Scientist: A loop tyrosine stands out at this site on the target, 8-oxo-dGTP diphosphatase from Algoriphagus.

The target sequence is: MEVVSVTCALIFLDQKVLCAQRSEAMQLPGLWEFPGGKIEKGESPEDCLIREIKEELAISINIIGSLRSNEHAYSDVKVIRLMPFICVWGSGKLKLVEHQEVKWLAKEELKSLNWAQADIPIVEDLYVNWNNIQEQLVEYNREN

The starting 74-residue minibinder is: GLRRLSEEEAERVAADYMRKNQDKYRKQFLLTDEQLEKVYKALLKYLRENPMSDKGISESAKYFVESFLVDNLY

Predicted starting complex, target first:
Amino acid sequence: MEVVSVTCALIFLDQKVLCAQRSEAMQLPGLWEFPGGKIEKGESPEDCLIREIKEELAISINIIGSLRSNEHAYSDVKVIRLMPFICVWGSGKLKLVEHQEVKWLAKEELKSLNWAQADIPIVEDLYVNWNNIQEQLVEYNREN
Amino acid sequence: GLRRLSEEEAERVAADYMRKNQDKYRKQFLLTDEQLEKVYKALLKYLRENPMSDKGISESAKYFVESFLVDNLY
């Protein structure tokens, strides 16, 4: 069974995380996800994520940490390994190139969305670790 | 041995595969009819371009379609 590694960004601003809705033209249309993309040959996961967020949302990000990866089998041929990174918004003006909507959600709002299946364990992990992540963000902001 | 399918064979194989399997893929990937048509066309192109054995046609079609669907999630 082949594994495809995909990065995704947990982008934080003012104690909220950016959630993106897949467009009606995409597979899994209308489901919610953390934005990101497939790692290309010769690319580090971090470089991939920075590139994908620039392409999809027209912003820059700073990566400050990561959460546990999730492997999800959409088929018995290939498995997606979804690799989440904790990010802060760097610069730029948010522009939706591919997604149909974004929402900035607080912890208590996350479970109101209809998430893509591969993202659900990441949402759960984010929910459990929310306070620890907020502490990391506070420390990052004091130092930068 | 490996051979190229004729155009008519490739169309029949692709159509038969999708008829048998599209409901599974529609449900799992929440595909529209337009997206299913793209899968059919991609499978047809794959079958036309790749020599294959008679015994391996069904498994090759499965591998291609499911790889295509997963690759296009991201």

How do they meet?

Colleague: That tyrosine, target Y74, touches binder Q28, F29 and L73. The binder also meets the target loop around Q27 and L28, lays its third helix along target S75 to I80, and ends in a Y74 of its own. All structures and binding changes here are computed predictions, not observations.

Scientist: The start is our first working design. Where does the N72M/L73I variant stand against it?

Colleague: Behind it in predicted binding. Binder N72 only grazes target Q27, but L73 nestles against target Q27, L28 and Y74, with its backbone hydrogen-bonded to R22. Isoleucine may fit there poorly, though the variant has no reliable pose to check.

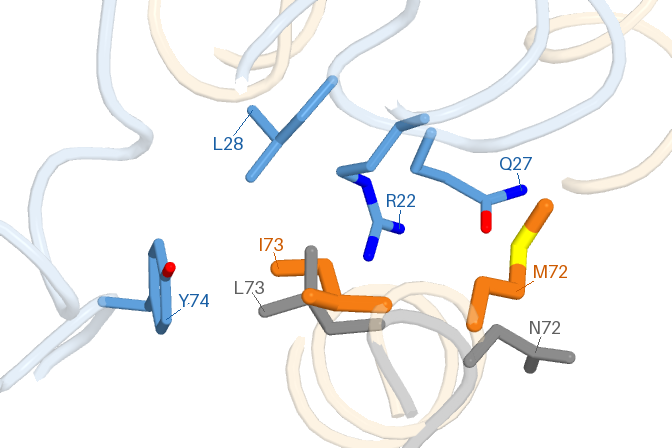
L73I and N72M near target R22, Q27, L28 and Y74, with old side chains gray, new ones orange and target residues blue. Dashes in these pictures mark polar contacts in a single prediction; only those that persist from model to model count as bonds in the text.

Scientist: Is E66Q/Y74V positive, negative or null for affinity?

Colleague: Negative, by the prediction. Binder E66 lies against target S75 and V77, and binder Y74 against V6 and I80. The new contacts are uncertain, but losing the ring may outweigh any relief of repulsion between E66 and target D76.

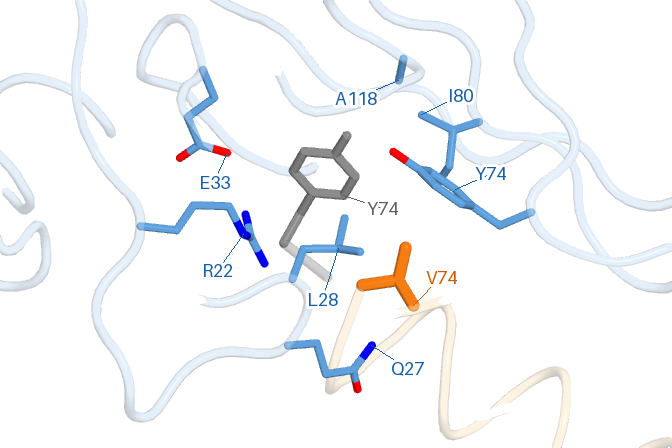
Binder Y74V, overlaid on the earlier pose, near target R22, Y74 and I80.

Scientist: Your verdict on L69T/Y74V: tighter, looser or the same?

Colleague: Much looser, as modelled, with no dependable placement. The terminal ring is lost again, and threonine, a poor helix former, may disturb the hydrogen bond from the backbone of binder L69 to target Q27.

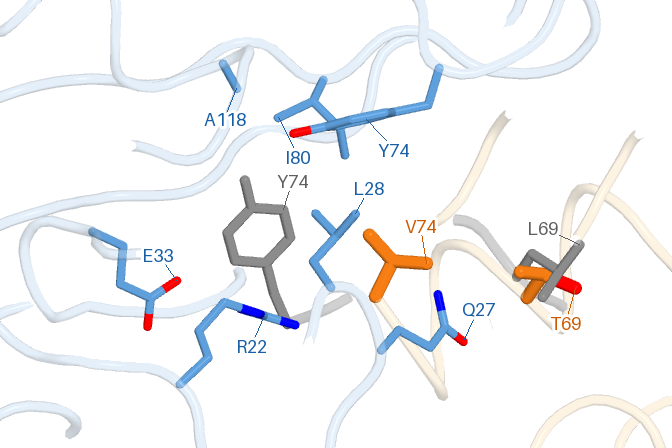
Binder Y74V and L69T, overlaid on the earlier pose, near target Q27, L28 and I80.

Scientist: True or false: Q28E/F29L binds less tightly than the working design.

Colleague: False; predicted binding is roughly equal, and neither substitution is kept. Binder E28 lacks the hydrogen bond Q28 makes to the backbone of target Y74. Like F29, however, L29 pairs its backbone with target L28 and touches target Y74. It also leans on L28, while binder K62 gains packing against target D76, which may compensate.

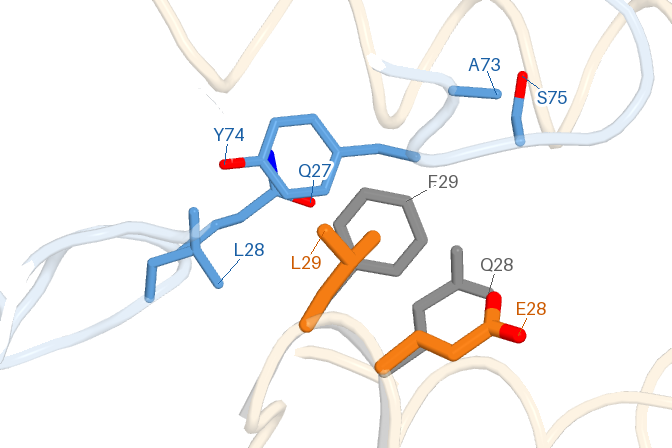
F29L and Q28E beside target Q27, L28 and Y74.

Scientist: Where does L69S/L73W stand?

Colleague: Far behind in computed binding. Both leucines use their backbones to bond to the target, L69 to Q27 and L73 to R22. Serine may weaken the helix and tryptophan may crowd the space by target L28, but no trustworthy structure confirms either.

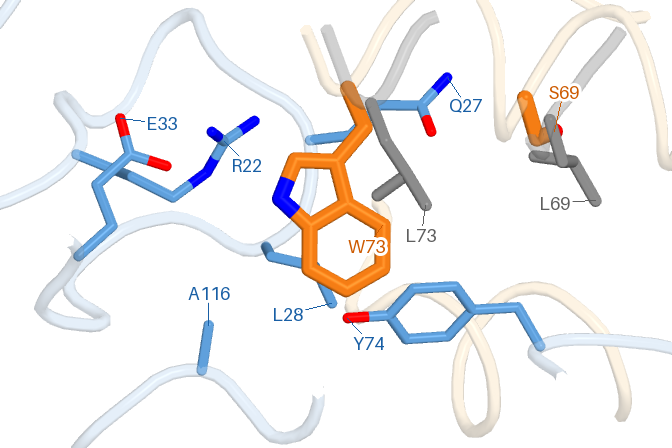
L73W and L69S near target R22, Q27, L28 and Y74.

Scientist: How would you rate Y63F/D71P for affinity?

Colleague: Strongly negative in the prediction, with the pose unresolved. Binder Y63 hydrogen-bonds to target E2 and rests on V77, while D71 forms a salt bridge with target K78. The substitutions remove the hydroxyl and the charge, and proline probably distorts the helix.

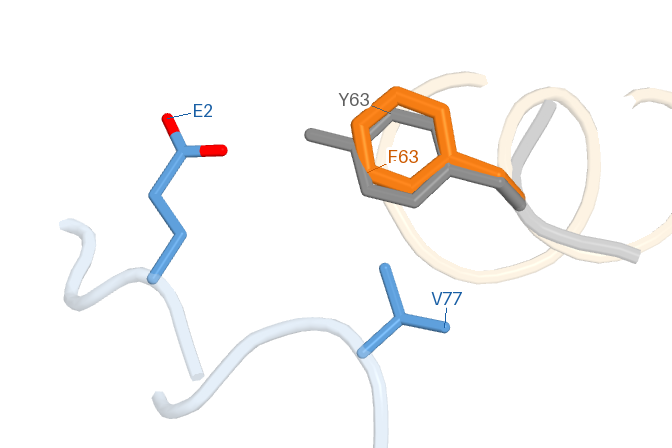
Y63F, overlaid on the earlier pose, with target E2 and V77.

Scientist: Tighter, looser or the same for K62A/L69Y?

Colleague: Looser is the expectation. Alanine cannot keep the salt bridge from binder K62 to target D76, and tyrosine may be too bulky where L69 meets target Q27. How this variant would sit is unclear.

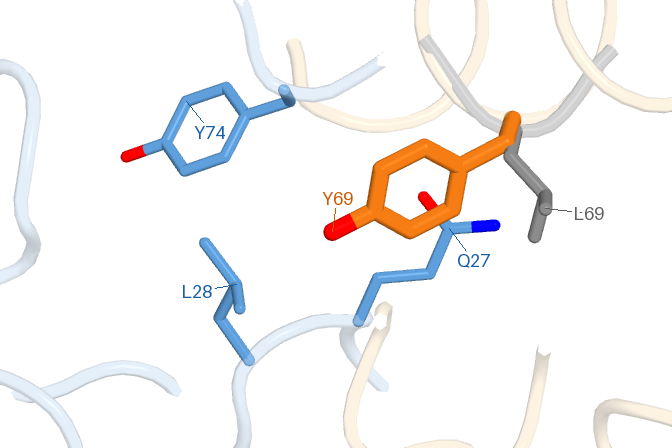
L69Y near target Q27, L28 and Y74.

Scientist: True or false: F29I/D71L weakens binding.

Colleague: True, it is predicted to bind far less tightly, without a convincing pose. Leucine cannot replace the charge pairing of binder D71 with target K78. Isoleucine, branched near the backbone, might also upset the bond F29 makes to target L28.

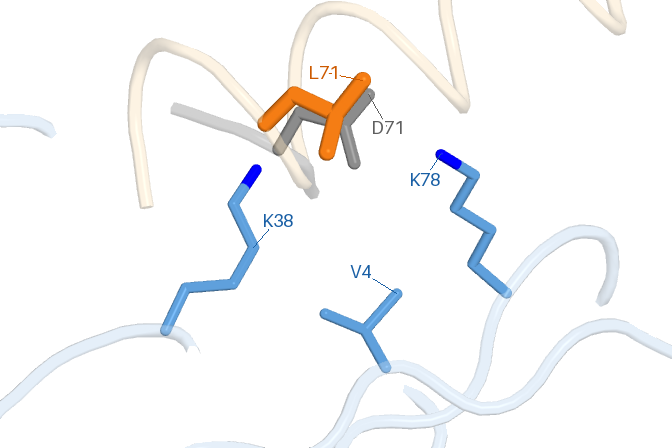
D71L, overlaid on the earlier pose, with target V4, K38 and K78.

Scientist: How does F29S/E66A compare with the working design?

Colleague: It falls far behind in the prediction. Binder F29 covers target Y74, and E66 touches target S75 and V77. Smaller side chains plausibly give up packing at both patches, although their contacts cannot be assigned.

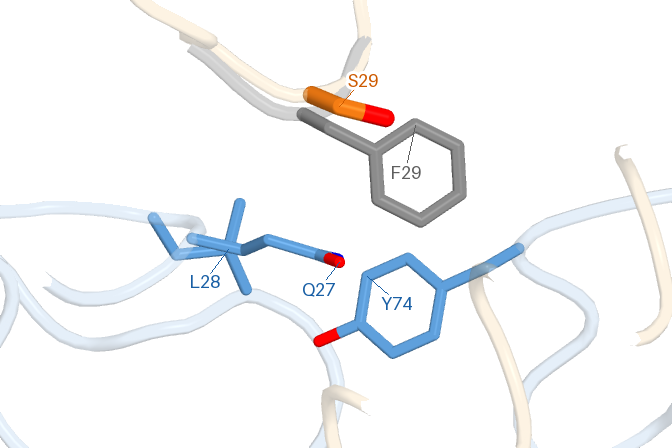
F29S, overlaid on the earlier pose, with target Q27, L28 and Y74.

Scientist: Positive, negative or null for V39T/K55E?

Colleague: Null, most likely, for computed affinity, so the working design stays. These positions in the binder's second and third helices have no lasting target contact before or after, which probably explains the indifference.

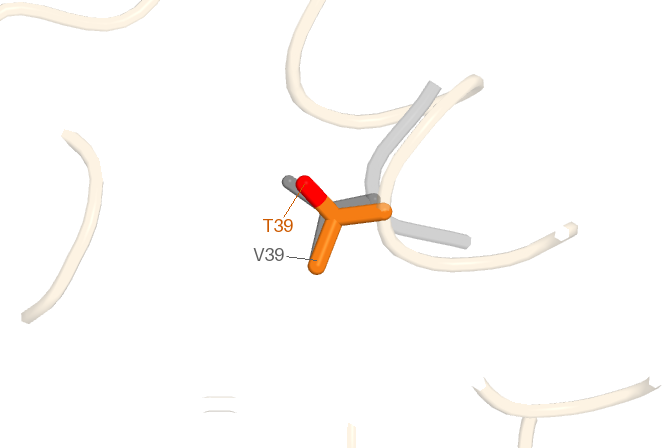
V39T, with no target residue close enough to draw.

Scientist: What is the verdict on F29M/V70Q?

Colleague: Much looser, as predicted. Binder V70 sits against target K78 and I80, where a polar amide may suit the hydrocarbon surfaces poorly. Methionine also replaces the ring against target Y74 with a flexible chain. No clear pose emerges, and either could be responsible.

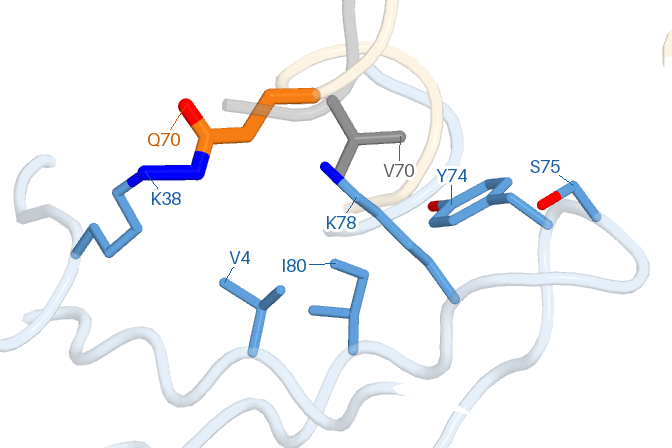
V70Q near target V4, K78 and I80.

Scientist: True or false: Q35D/E66L binds less tightly.

Colleague: True, by a large predicted margin. Binder Q35, in the second helix, hydrogen-bonds to the backbone of target A25 and M26, which aspartate may be unable to do. Leucine puts a greasy group where E66 meets target S75 and V77, but its fit is unknown because the pose is uncertain.

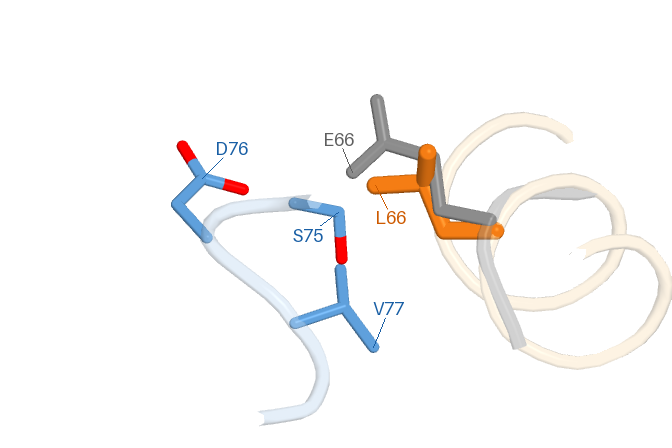
E66L, overlaid on the earlier pose, with target S75, D76 and V77.

Scientist: Where does L69H/Y74I land?

Colleague: Far behind in modelled binding, with no settled placement. Isoleucine may not reach across target V6 and I80 as binder Y74 does, and histidine may disturb the backbone bond from position 69 to target Q27.

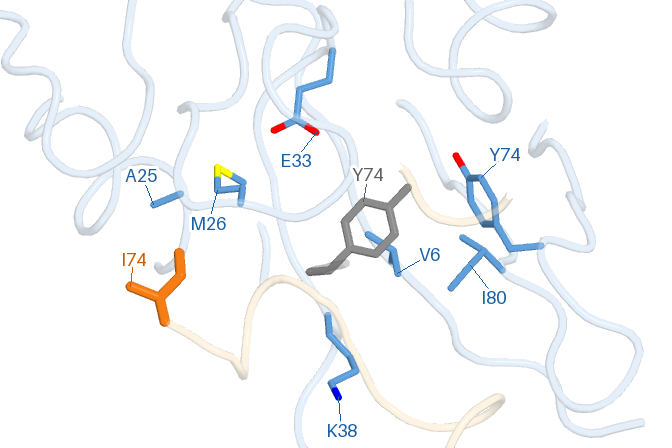
Binder Y74I, overlaid on the earlier pose, near target V6, K38 and I80.

Scientist: Rate R12E/Q35Y for affinity.

Colleague: Strongly positive in the prediction, and this becomes the working design. Binder position 35 trades its bonds to the backbone of target A25 and M26 for a hydrogen bond and packing with Q27. Tyrosine offers that glutamine both a broad ring and a polar tip, a likely source of the gain. Position 12, in the first helix, has no steady target contact either way, but R12E could still contribute.

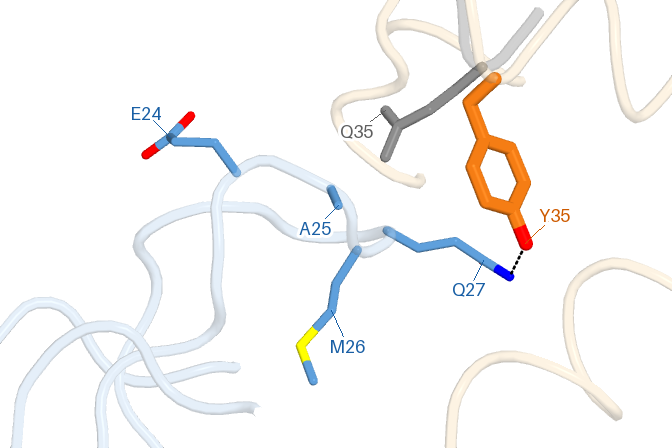
Q35Y beside target E24, A25, M26 and Q27.

Scientist: Against this new working design, is L30P/F68R tighter, looser or the same?

Colleague: Much looser, as computed, and it cannot be placed reliably. Binder L30 fits against target L28, P29 and L31, so proline may both shrink that contact and bend the binder's loop. F68 only brushes target Q27, though replacing it could unsettle the binder's fold.

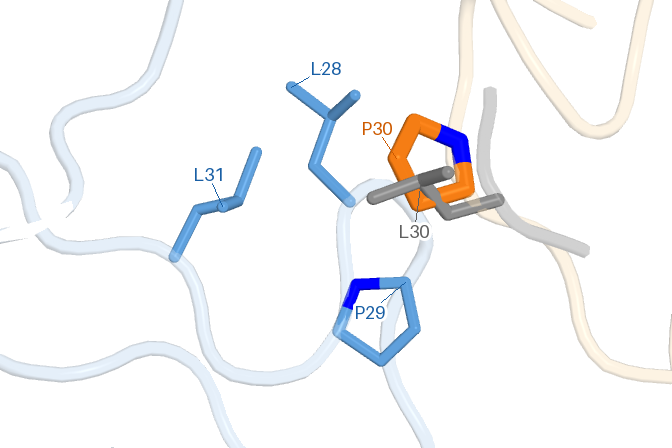
L30P with target L28, P29 and L31.

Scientist: True or false: E66D/L73A binds less tightly.

Colleague: True, according to the prediction. Binder D66 keeps the contacts of E66. A73 retains the backbone bond to target R22 but loses leucine's packing against target Q27, L28 and Y74, the likely cost. Elsewhere, binder Y74 gains packing and a hydrogen bond with target Y74, while binder Y63 loses its bond to target E2.

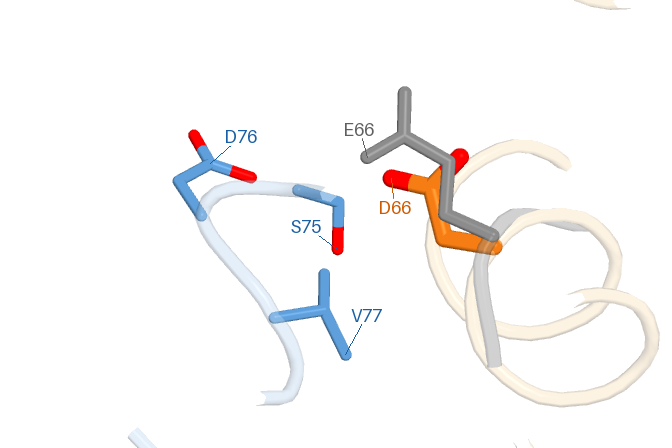
E66D with target S75, D76 and V77.

Scientist: Where does E34K/E66D stand?

Colleague: Ahead in predicted binding, so both join the working design. Binder position 34, in the second helix, makes no persistent target contact before or after. D66 still touches target S75 and V77, near the like charge of D76. The backbone of binder N72 gains a bond to target Q27, and Y63 loses its bond to target E2. These contacts don't clearly explain the gain, but they leave L73A the likelier culprit in the previous variant, which shares E66D.

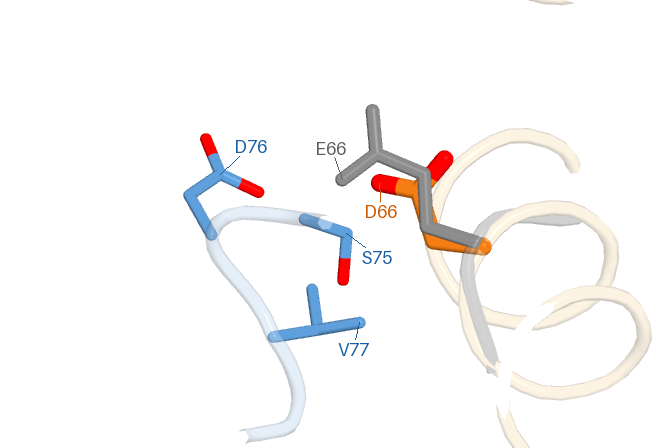
E66D beside target S75, D76 and V77.

Scientist: Is L69H/Y74F positive, negative or null?

Colleague: Strongly negative for predicted affinity. Binder H69 keeps leucine's contacts with target Q27 and adds a hydrogen bond, while F74 keeps target V6 and I80 and adds G37. Binder D71 swaps a backbone bond to target K38 for a salt bridge, and N72 loses its bond to Q27. The contacts don't account for so large a drop.

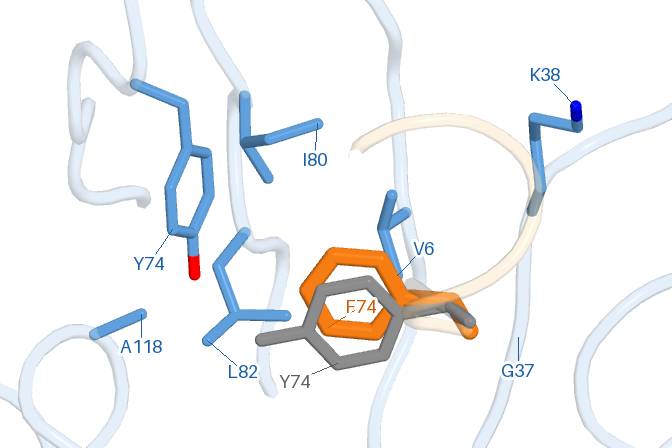
Binder Y74F near target V6, G37, K38 and I80.

Scientist: Which design is best overall?

Colleague: The one carrying R12E/E34K/Q35Y/E66D, which has a confidently modelled interface and is predicted to bind far better than the start.

Its sequence is: GLRRLSEEEAEEVAADYMRKNQDKYRKQFLLTDKYLEKVYKALLKYLRENPMSDKGISESAKYFVDSFLVDNLY

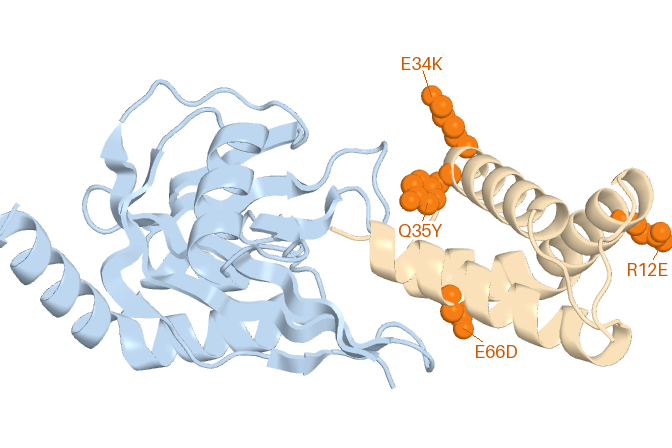
The whole final complex, with the target pale blue, the binder pale orange and side chains that differ from the start as orange spheres.

Scientist: So what does this target want from a binder?

Colleague: The predictions favor close engagement of the target loop around Q27 and L28. On the binder, that means tyrosine at 35, leucines at 30 and 73, and phenylalanine or perhaps leucine at 29, with backbone hydrogen bonds from 29, 69, 72 and 73. Along the third helix, they favor K62 opposite target D76, D71 opposite target K78, an acidic residue at 66 and hydrophobic V70 against target I80, followed by a terminal tyrosine over target V6 and I80.

They disfavor proline at binder 30 or 71, resizing L73, removing the salt bridges, and replacing L69 or the terminal tyrosine. Since every variant pairs two substitutions, each preference for a single position remains an inference.